# Minibinder design against a Sutterellaceae TetR family regulator

A tyrosine on one of the target's helices was the hub of this site, met by residues from both the first and second helices of an 81-residue minibinder. The target was a TetR family transcriptional regulator from Sutterellaceae.

Target sequence: MPGSRNRDDFIAAAKSLFASRGVDGVTMRNIADALGLTQAALYYHFTSKDELYLAVLERTAEGTIANLKAAVKSHRKPVERLRALLTELCRALYEDQDRGRLLLRSLIDEDKERGKVLGEGVFGEGFRLFQSEAAKIWPELDSGEITLSLIASCSYAYTLSDMRLHLPGIAKETPSPVAYADHLIRVLKIGDAS

Starting binder sequence: SQAEIEENRMLAEMKAKQLQEGLRSGEMSREEAKKKLRMFLEGLYKDNPQYKEELIEEAEKMGEQLNMQDIVEEFKEFVNQ

Structure prediction before any mutation:
């Protein structure tokens, strides 16, 4: 029977609102109205807007993390595992603009409690997959900062606004996920040769 | 509006019942319930700042029902900053 208003339905439906307007840009009433629900139904499952927002972020990240883990298993060498991780992250962002917006919003979110929950949870889990490969590839460099740079690069590349159309010397179309992952690997190996 | 005020009352009543049932059943510790009450009150106020006084009244009812007057005082400080 359709019409079950369970937790997962609310998470899925709220995703686009949070991606487009940010957590501070919507109210629980706005979310309920957009979904054709009462506020009571929403509050029955979520204590606050922040709880719903974190649930949306977690749900969005869980699918990506599962795919990242699968992508790594096909490769033995750390460089190839990192390439696979970058390709999968870029693919996930390329295929779902709301995922990219949510990732960027979480990276610049100044709320301390949300930051702690995400860093200790799903974001940290995904981060560690990249960091462990970076540490093997560049044992004398800061693998955490390399990882943050790579995630930030992928996030920005696939969520750029129309500004991209006006940047000098850049193609109008965003590179394919494979092409962008190859680009990042190539840039890092050039720096490595110095 | 008066409809929004009444809706907020109903939300507070529902949440208080939910937390009380969680405490009585043992599914929720007192610390967990206090955290949820704090999150609920602050979130509800952030979405409805125009109803500050009505929300304080509801918070006081919830605090009395749940024996969580310390959270109510925290909430009053939160909304008056």
């Amino acid at each position: 029977m359709p019409g079950s208003r369970n937790r997962d339905d609310f998470i899925a439906a709220a995703k686009s609102l949070f991606a487009s307007r940010g957590v501070d840009g919507v109210t629980m009433r706005n979310i309920a109205d957009a979904l054709g629900l009462t506020q009571a139904a929403l509050y029955y499952h979520f204590t606050s807007k922040d709880e719903l927002y974190l649930a949306v972020l977690e749900r969005t990240a869980e699918g990506t993390i599962a795919n990242l883990k699968a992508a790594v298993k096909s490769h033995r060498k750390p460089v190839e595992r990192l390439r696979a991780l970058l390709t999968e992250l870029c693919r996930a962002l390329y295929e779902d603009q709301d995922r990219g917006r949510l990732l960027l919003r979480s990276l610049i979110d100044e709320d301390k409690e949300r930051g702690k929950v995400l860093g200790e949870g799903v974001f940290g889990e995904g981060f560690r997959l990249f960091q462990s490969e970076a540490a093997k590839i560049w044992p004398e460099l800061d693998s955490g900062e390399i990882t943050l740079s790579l995630i930030a690069s992928c996030s920005y590349a696939y969520t750029l606004s129309d500004m991209r159309l006006h940047l000098p010397g850049i193609a109008k179309e965003t590179p394919s996920p494979v092409a962008y992952a190859d680009h990042l690997i190539r840039v890092l190996k050039i720096g490595d040769a110095s | 509006s008066q409809a929004e005020i009444e809706e907020n009352r109903m939300l507070a009543e529902m949440k208080a019942k939910q937390l009380q049932e969680g405490l009585r059943s043992g599914e929720m510790s007192r610390e967990e319930a206090k955290k949820k009450l704090r999150m609920f009150l602050e979130g509800l106020y952030k979405d409805n700042p125009q109803y500050k006084e009505e929300l304080i009244e509801e918070a006081e009812k919830m605090g009395e029902q749940l024996n969580m007057q310390d959270i109510v005082e925290e909430f009053k400080e939160f909304v008056n900053q």

Every structure and outcome here reflects a computed view of the interface, not a laboratory measurement.

That tyrosine was target Y43. From binder helix 1, L11 and M14 lay against it and K15 hydrogen-bonded to its backbone, while F40 touched it from helix 2. Around this core, binder E7, K36 and D47 formed salt bridges with target R29, E51 and K49, respectively. Each variant was compared with the parent sequence, meaning the best design up to that point.

## The core around target Y43 and its polar neighbours

Where L11Q+L44V+D47L was made, the binder's predicted affinity fell sharply. In the parent sequence, L11 had rested on target Q39, A40 and Y43, and L44 had grazed Y43. Binder D47 had touched target T27, hydrogen-bonded to the M28 backbone and paired with K49. The variant could not be placed reliably. Making a core residue polar and removing a paired charge were both plausible causes, but their effects could not be separated.

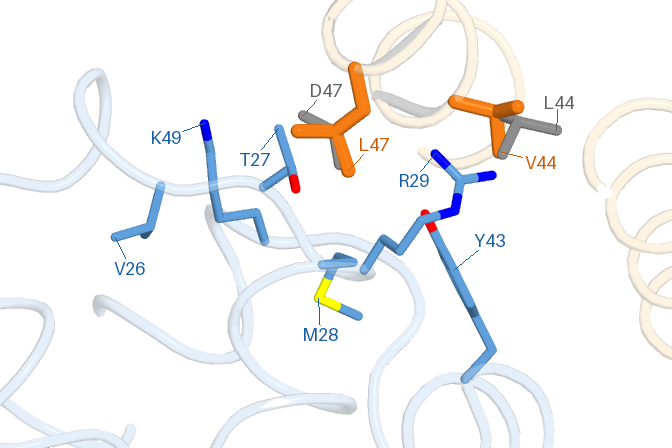
Binder D47L and L44V are laid onto the parent's pose near target T27, M28, Y43 and K49, with old side chains gray, new ones orange and target residues blue. Each close-up shows one of several predicted models, with close polar atoms joined by dashes; the text goes by what most predictions agree on, which may be fewer bonds.

The binder bearing L11Y was predicted to underperform the parent sequence by a wide margin. No dependable pose remained to replace leucine's fit against target Q39, A40 and Y43. A large ring with a polar tip was probably a poor match for that space.

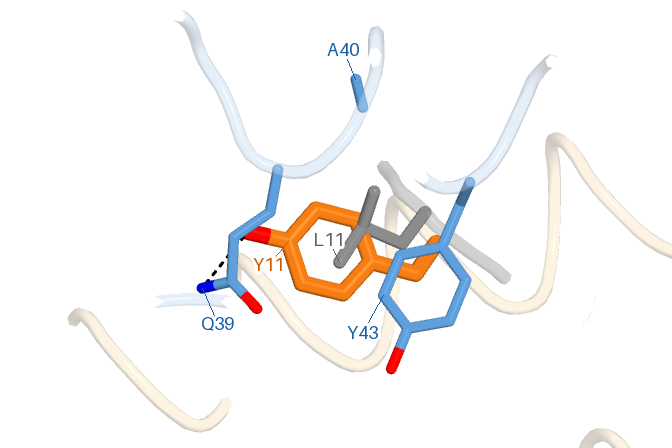
Binder L11Y is shown with target Q39, A40 and Y43.

Had E7Y been adopted, the target would have been held far more weakly, according to the prediction. Binder E7 had paired with target R29 and hydrogen-bonded to Q39, whereas the variant had no well-defined position on the target. Loss of the negative charge may have been compounded by the ring's bulk.

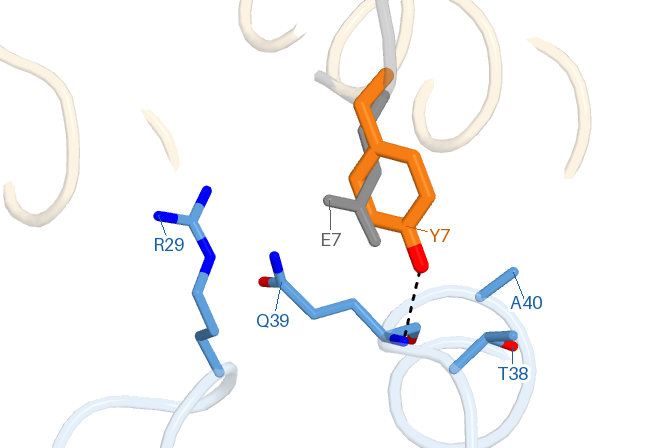
Binder E7Y is shown with target R29, T38, Q39 and A40.

L11M rendered the binder much less potent in its modelled binding. Methionine is hydrophobic and close in size to leucine, yet the packing against target Q39, A40 and Y43 gave way to an uncertain pose. This suggested that the patch was sensitive to shape, and that a flexible, unbranched chain did not suit it.

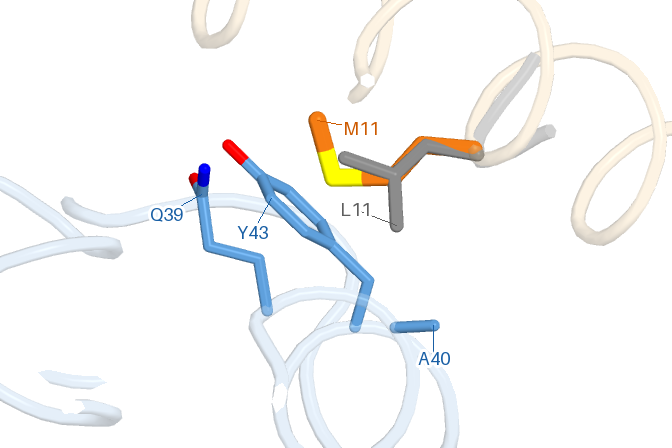
Binder L11M appears beside target Q39, A40 and Y43.

Introduced into the binder, Q18E compromised the computed affinity. Q18, on helix 1, had hydrogen-bonded to the backbone of target Y44, while E18 only brushed Y43. Binder M14 also lost its contact with target Y43, and binder K36 its salt bridge to E51. Glutamate lacks the amide's hydrogen-bond donor, which may explain the broken backbone contact.

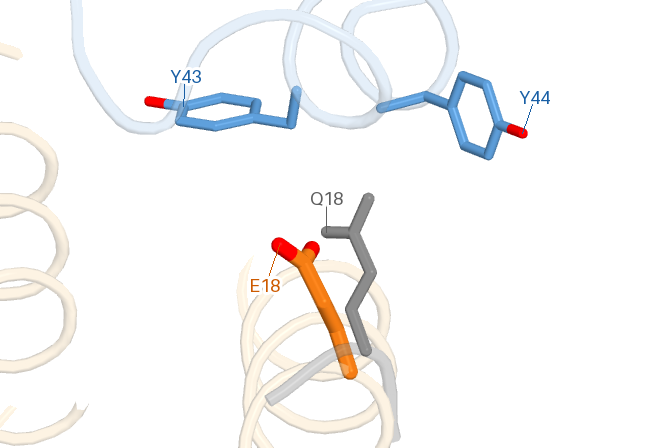
Binder Q18E is shown with target Y43 and Y44.

The binder was changed by K15L+L44I+D47S, and the predicted outcome for binding was a steep decline. No reliable pose emerged. Leucine could not reproduce the hydrogen bond from binder K15 to the target Y43 backbone, and serine lacked the charge with which D47 had engaged target K49. Binder L44 had only skimmed Y43, though no mutation could be blamed or cleared individually.

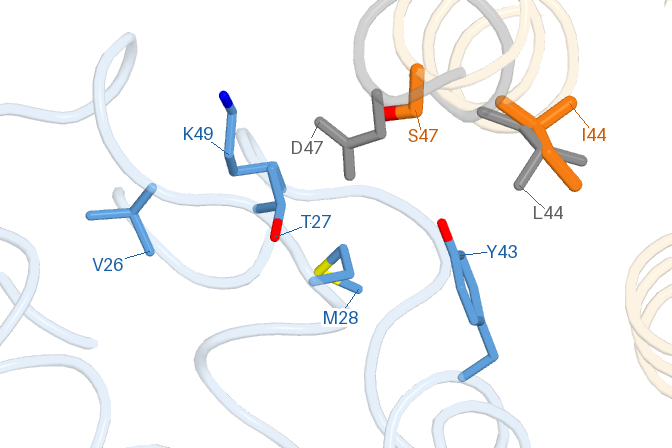
Binder D47S and L44I appear with target T27, M28, Y43 and K49.

## The charged rim at target R29 and E51

Where E7Q was made, the binder's expected affinity dropped. Q7 kept the hydrogen bond to target Q39 but lost the salt bridge to R29, and binder E4 lost contact with that arginine too. Because glutamine is nearly the same shape as glutamate, the result pointed to the value of the charge.

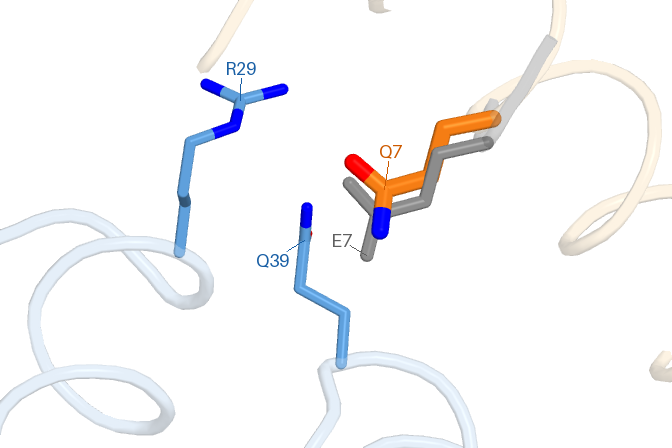
Binder E7Q is shown with target R29 and Q39.

The binder bearing K15H+K35Y+N48Q underperformed the parent sequence in the prediction. Position 15 exchanged its hydrogen bond to the target Y43 backbone for packing against T47. On helix 2, Y35 grazed target E113, where K35 had had no steady partner. In the following loop, Q48 only brushed target R29, to which N48 had hydrogen-bonded. Weaker engagement of R29 was one possible cause, but the variant did not isolate it.

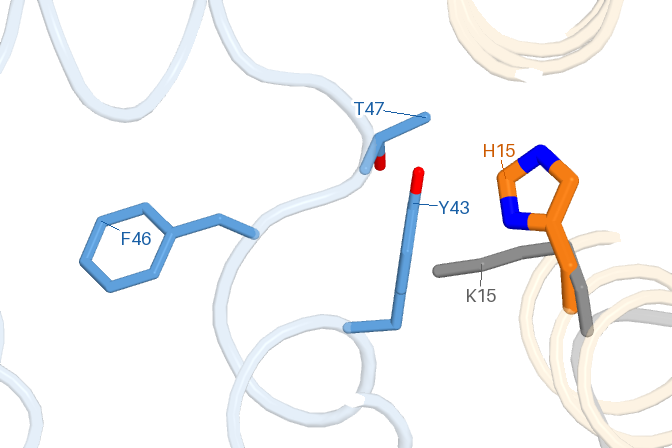
Binder K15H appears beside target Y43, F46 and T47.

Had K36G been adopted, the modelled hold on the target would have been weaker. The salt bridge from binder K36 to target E51 disappeared, leaving glycine in marginal contact with T47. Besides removing the charge, glycine may have loosened helix 2, since it favors helices poorly.

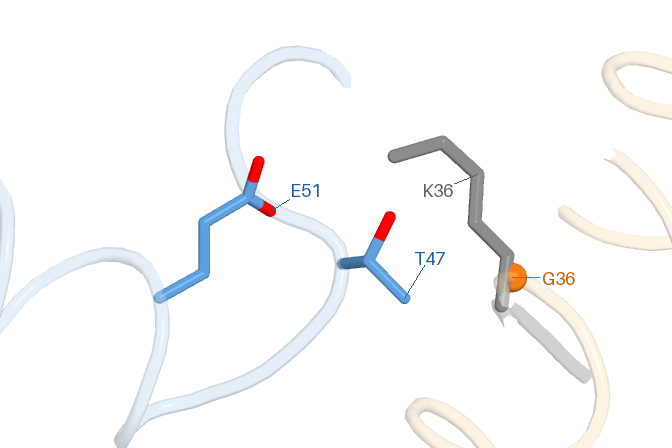
Binder K36G is shown with target T47 and E51.

E4Y+E7Q+Q18Y rendered the binder far less potent in predicted binding. Along helix 1, E4 had touched target R29, E7 had engaged R29 and Q39, and Q18 had bonded to the Y44 backbone. The variant gave no trustworthy pose. E7Q alone had cost less, so one or both tyrosines probably added to the damage.

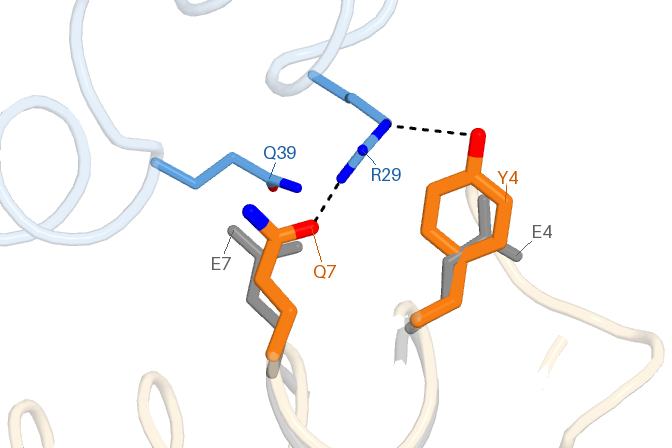
Binder E7Q and E4Y appear with target R29 and Q39.

Introduced into the binder, E7S gave a lower computed affinity. Like glutamine, serine retained a hydrogen bond to target Q39 while the salt bridge to R29 was lost, along with binder E4's contact there. The same pattern from neutral side chains of different lengths strengthened the case for a negative charge.

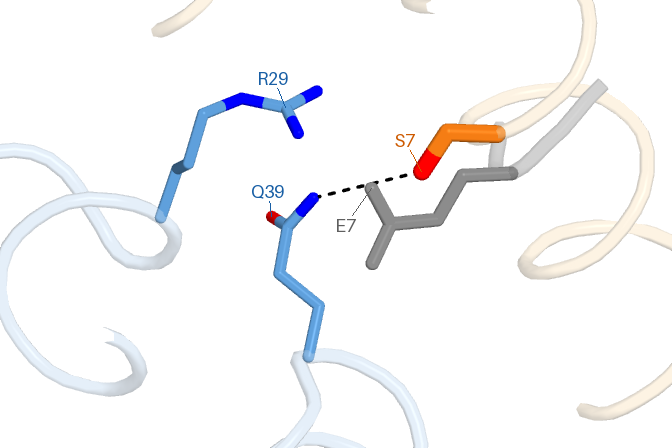
Binder E7S is shown with target R29 and Q39.

## The binder's helical faces and scaffold

The binder was changed by M10E+L11I+L44F, and the predicted outcome for binding was an improvement. I11 kept leucine's contacts with target Q39, A40 and Y43, consistent with a preference for a branched aliphatic chain. Binder F44 settled against Y43, which L44 had hardly reached, and binder M14 gained contact with target Y44. Position 10 had no steady partner before or after. Fuller packing around the target's tyrosines was a likely explanation, although no single mutation could take the credit. This variant became the parent sequence.

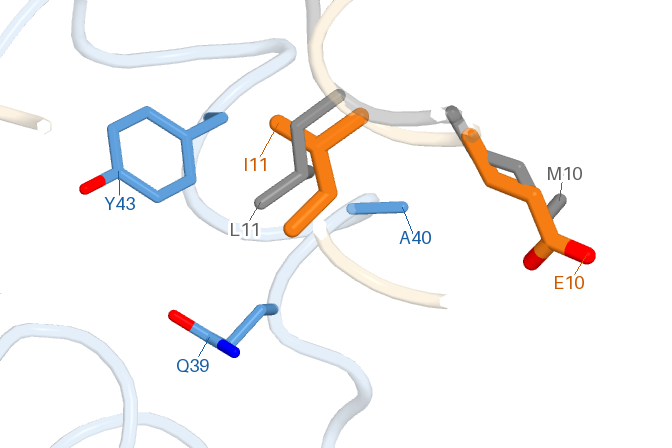
Binder L11I and M10E appear with target Q39, A40 and Y43.

Where Q2E+K15M+E60K was made, predicted affinity was essentially preserved. Binder positions 2, on helix 1, and 60, on helix 3, had no steady target contact in either form. M15 gave up lysine's hydrogen bond to the target Y43 backbone and leaned on T47 instead, suggesting that this bond was replaceable here. The mutations were not carried forward.

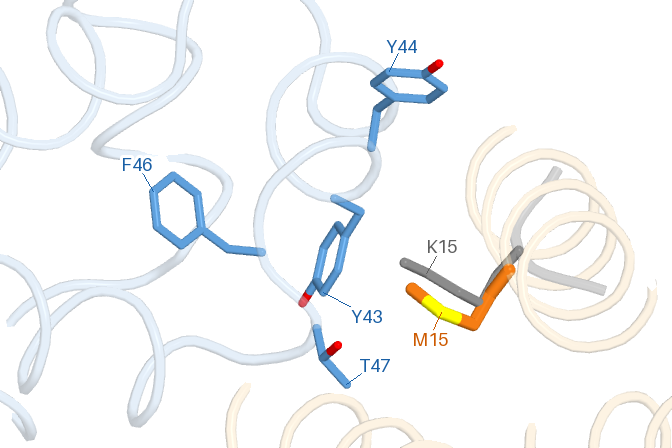
Binder K15M is shown with target Y43, Y44, F46 and T47.

The binder bearing D47E was predicted to outperform the parent sequence. E47, on helix 2, kept aspartate's contact with target T27, its hydrogen bond to the M28 backbone and its salt bridge to K49, and added packing against M28 and K49. Binder M39 gained contact with target S48, while binder E4 stopped packing against R29. The extra methylene probably allowed a snugger fit without sacrificing the carboxylate's partners. D47E was kept.

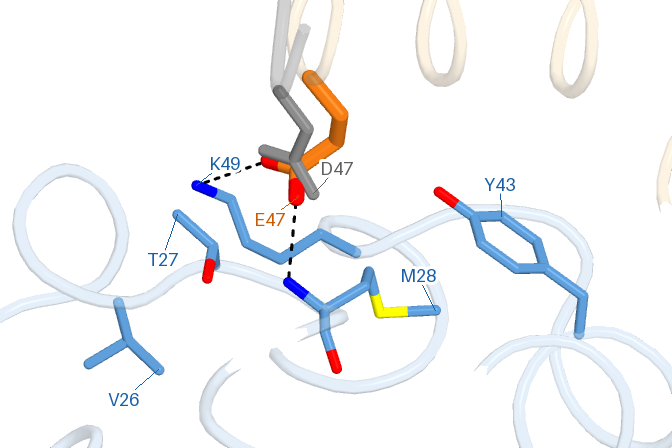
Binder D47E appears with target V26, T27, M28, Y43 and K49.

Had I71L been adopted, the target would have been held about as tightly, by the prediction. Position 71 lay on binder helix 4 and made no steady target contact with either side chain, consistent with a conservative swap outside the interface. The parent sequence was retained.

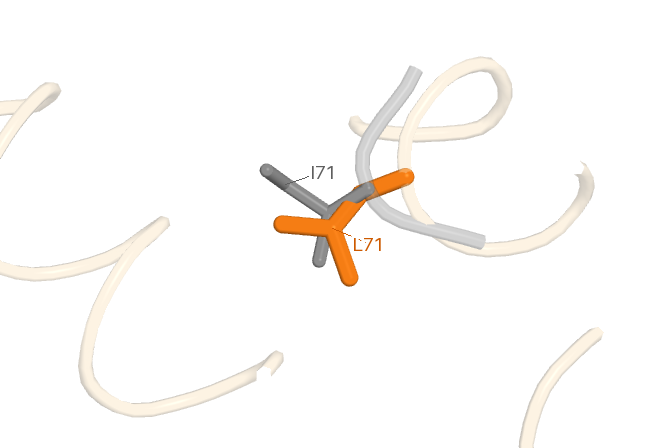
Binder I71L is shown with no target residue close enough to be drawn.

## The interface as a whole

The best design carried M10E+L11I+L44F+D47E. It was predicted to bind far better than the starting binder, with a confidently modelled interface.

Final binder sequence: SQAEIEENREIAEMKAKQLQEGLRSGEMSREEAKKKLRMFLEGFYKENPQYKEELIEEAEKMGEQLNMQDIVEEFKEFVNQ

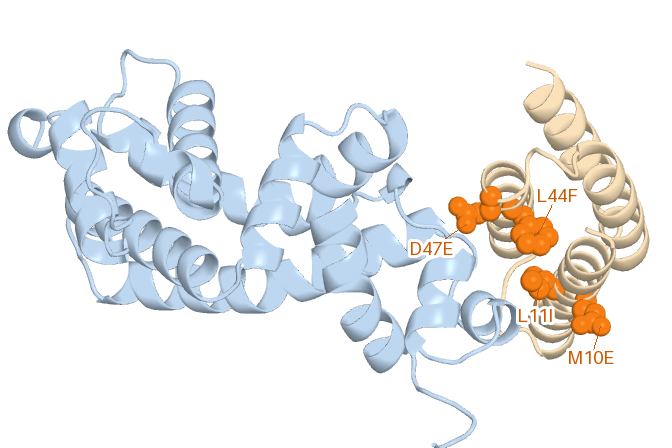
The final complex is shown with the target pale blue, the binder pale orange and the side chains changed by M10E+L11I+L44F+D47E as orange spheres.

The predictions favored a closely fitted hydrophobic core around target Y43. Binder position 11 suited a branched aliphatic residue, leucine or isoleucine. In the best design it was joined by binder M14, F40 and F44, although their separate contributions were not tested.

Around that core, they favored complementary polar groups: glutamate at binder position 7 for target R29 and Q39, glutamine at 18 for the Y44 backbone, lysine at 36 for E51, and glutamate over aspartate at 47 for K49 and the M28 backbone. Binder E4 also paired with target R29 in the final complex, and binder M39 lay against target T47, S48 and E51. Position 15 appeared more forgiving.

The predictions argued against tyrosine or methionine at binder position 11, neutral residues at 7, glutamate at 18 and glycine at 36. Removing the acid at 47 also looked risky, though it was tried only alongside other mutations.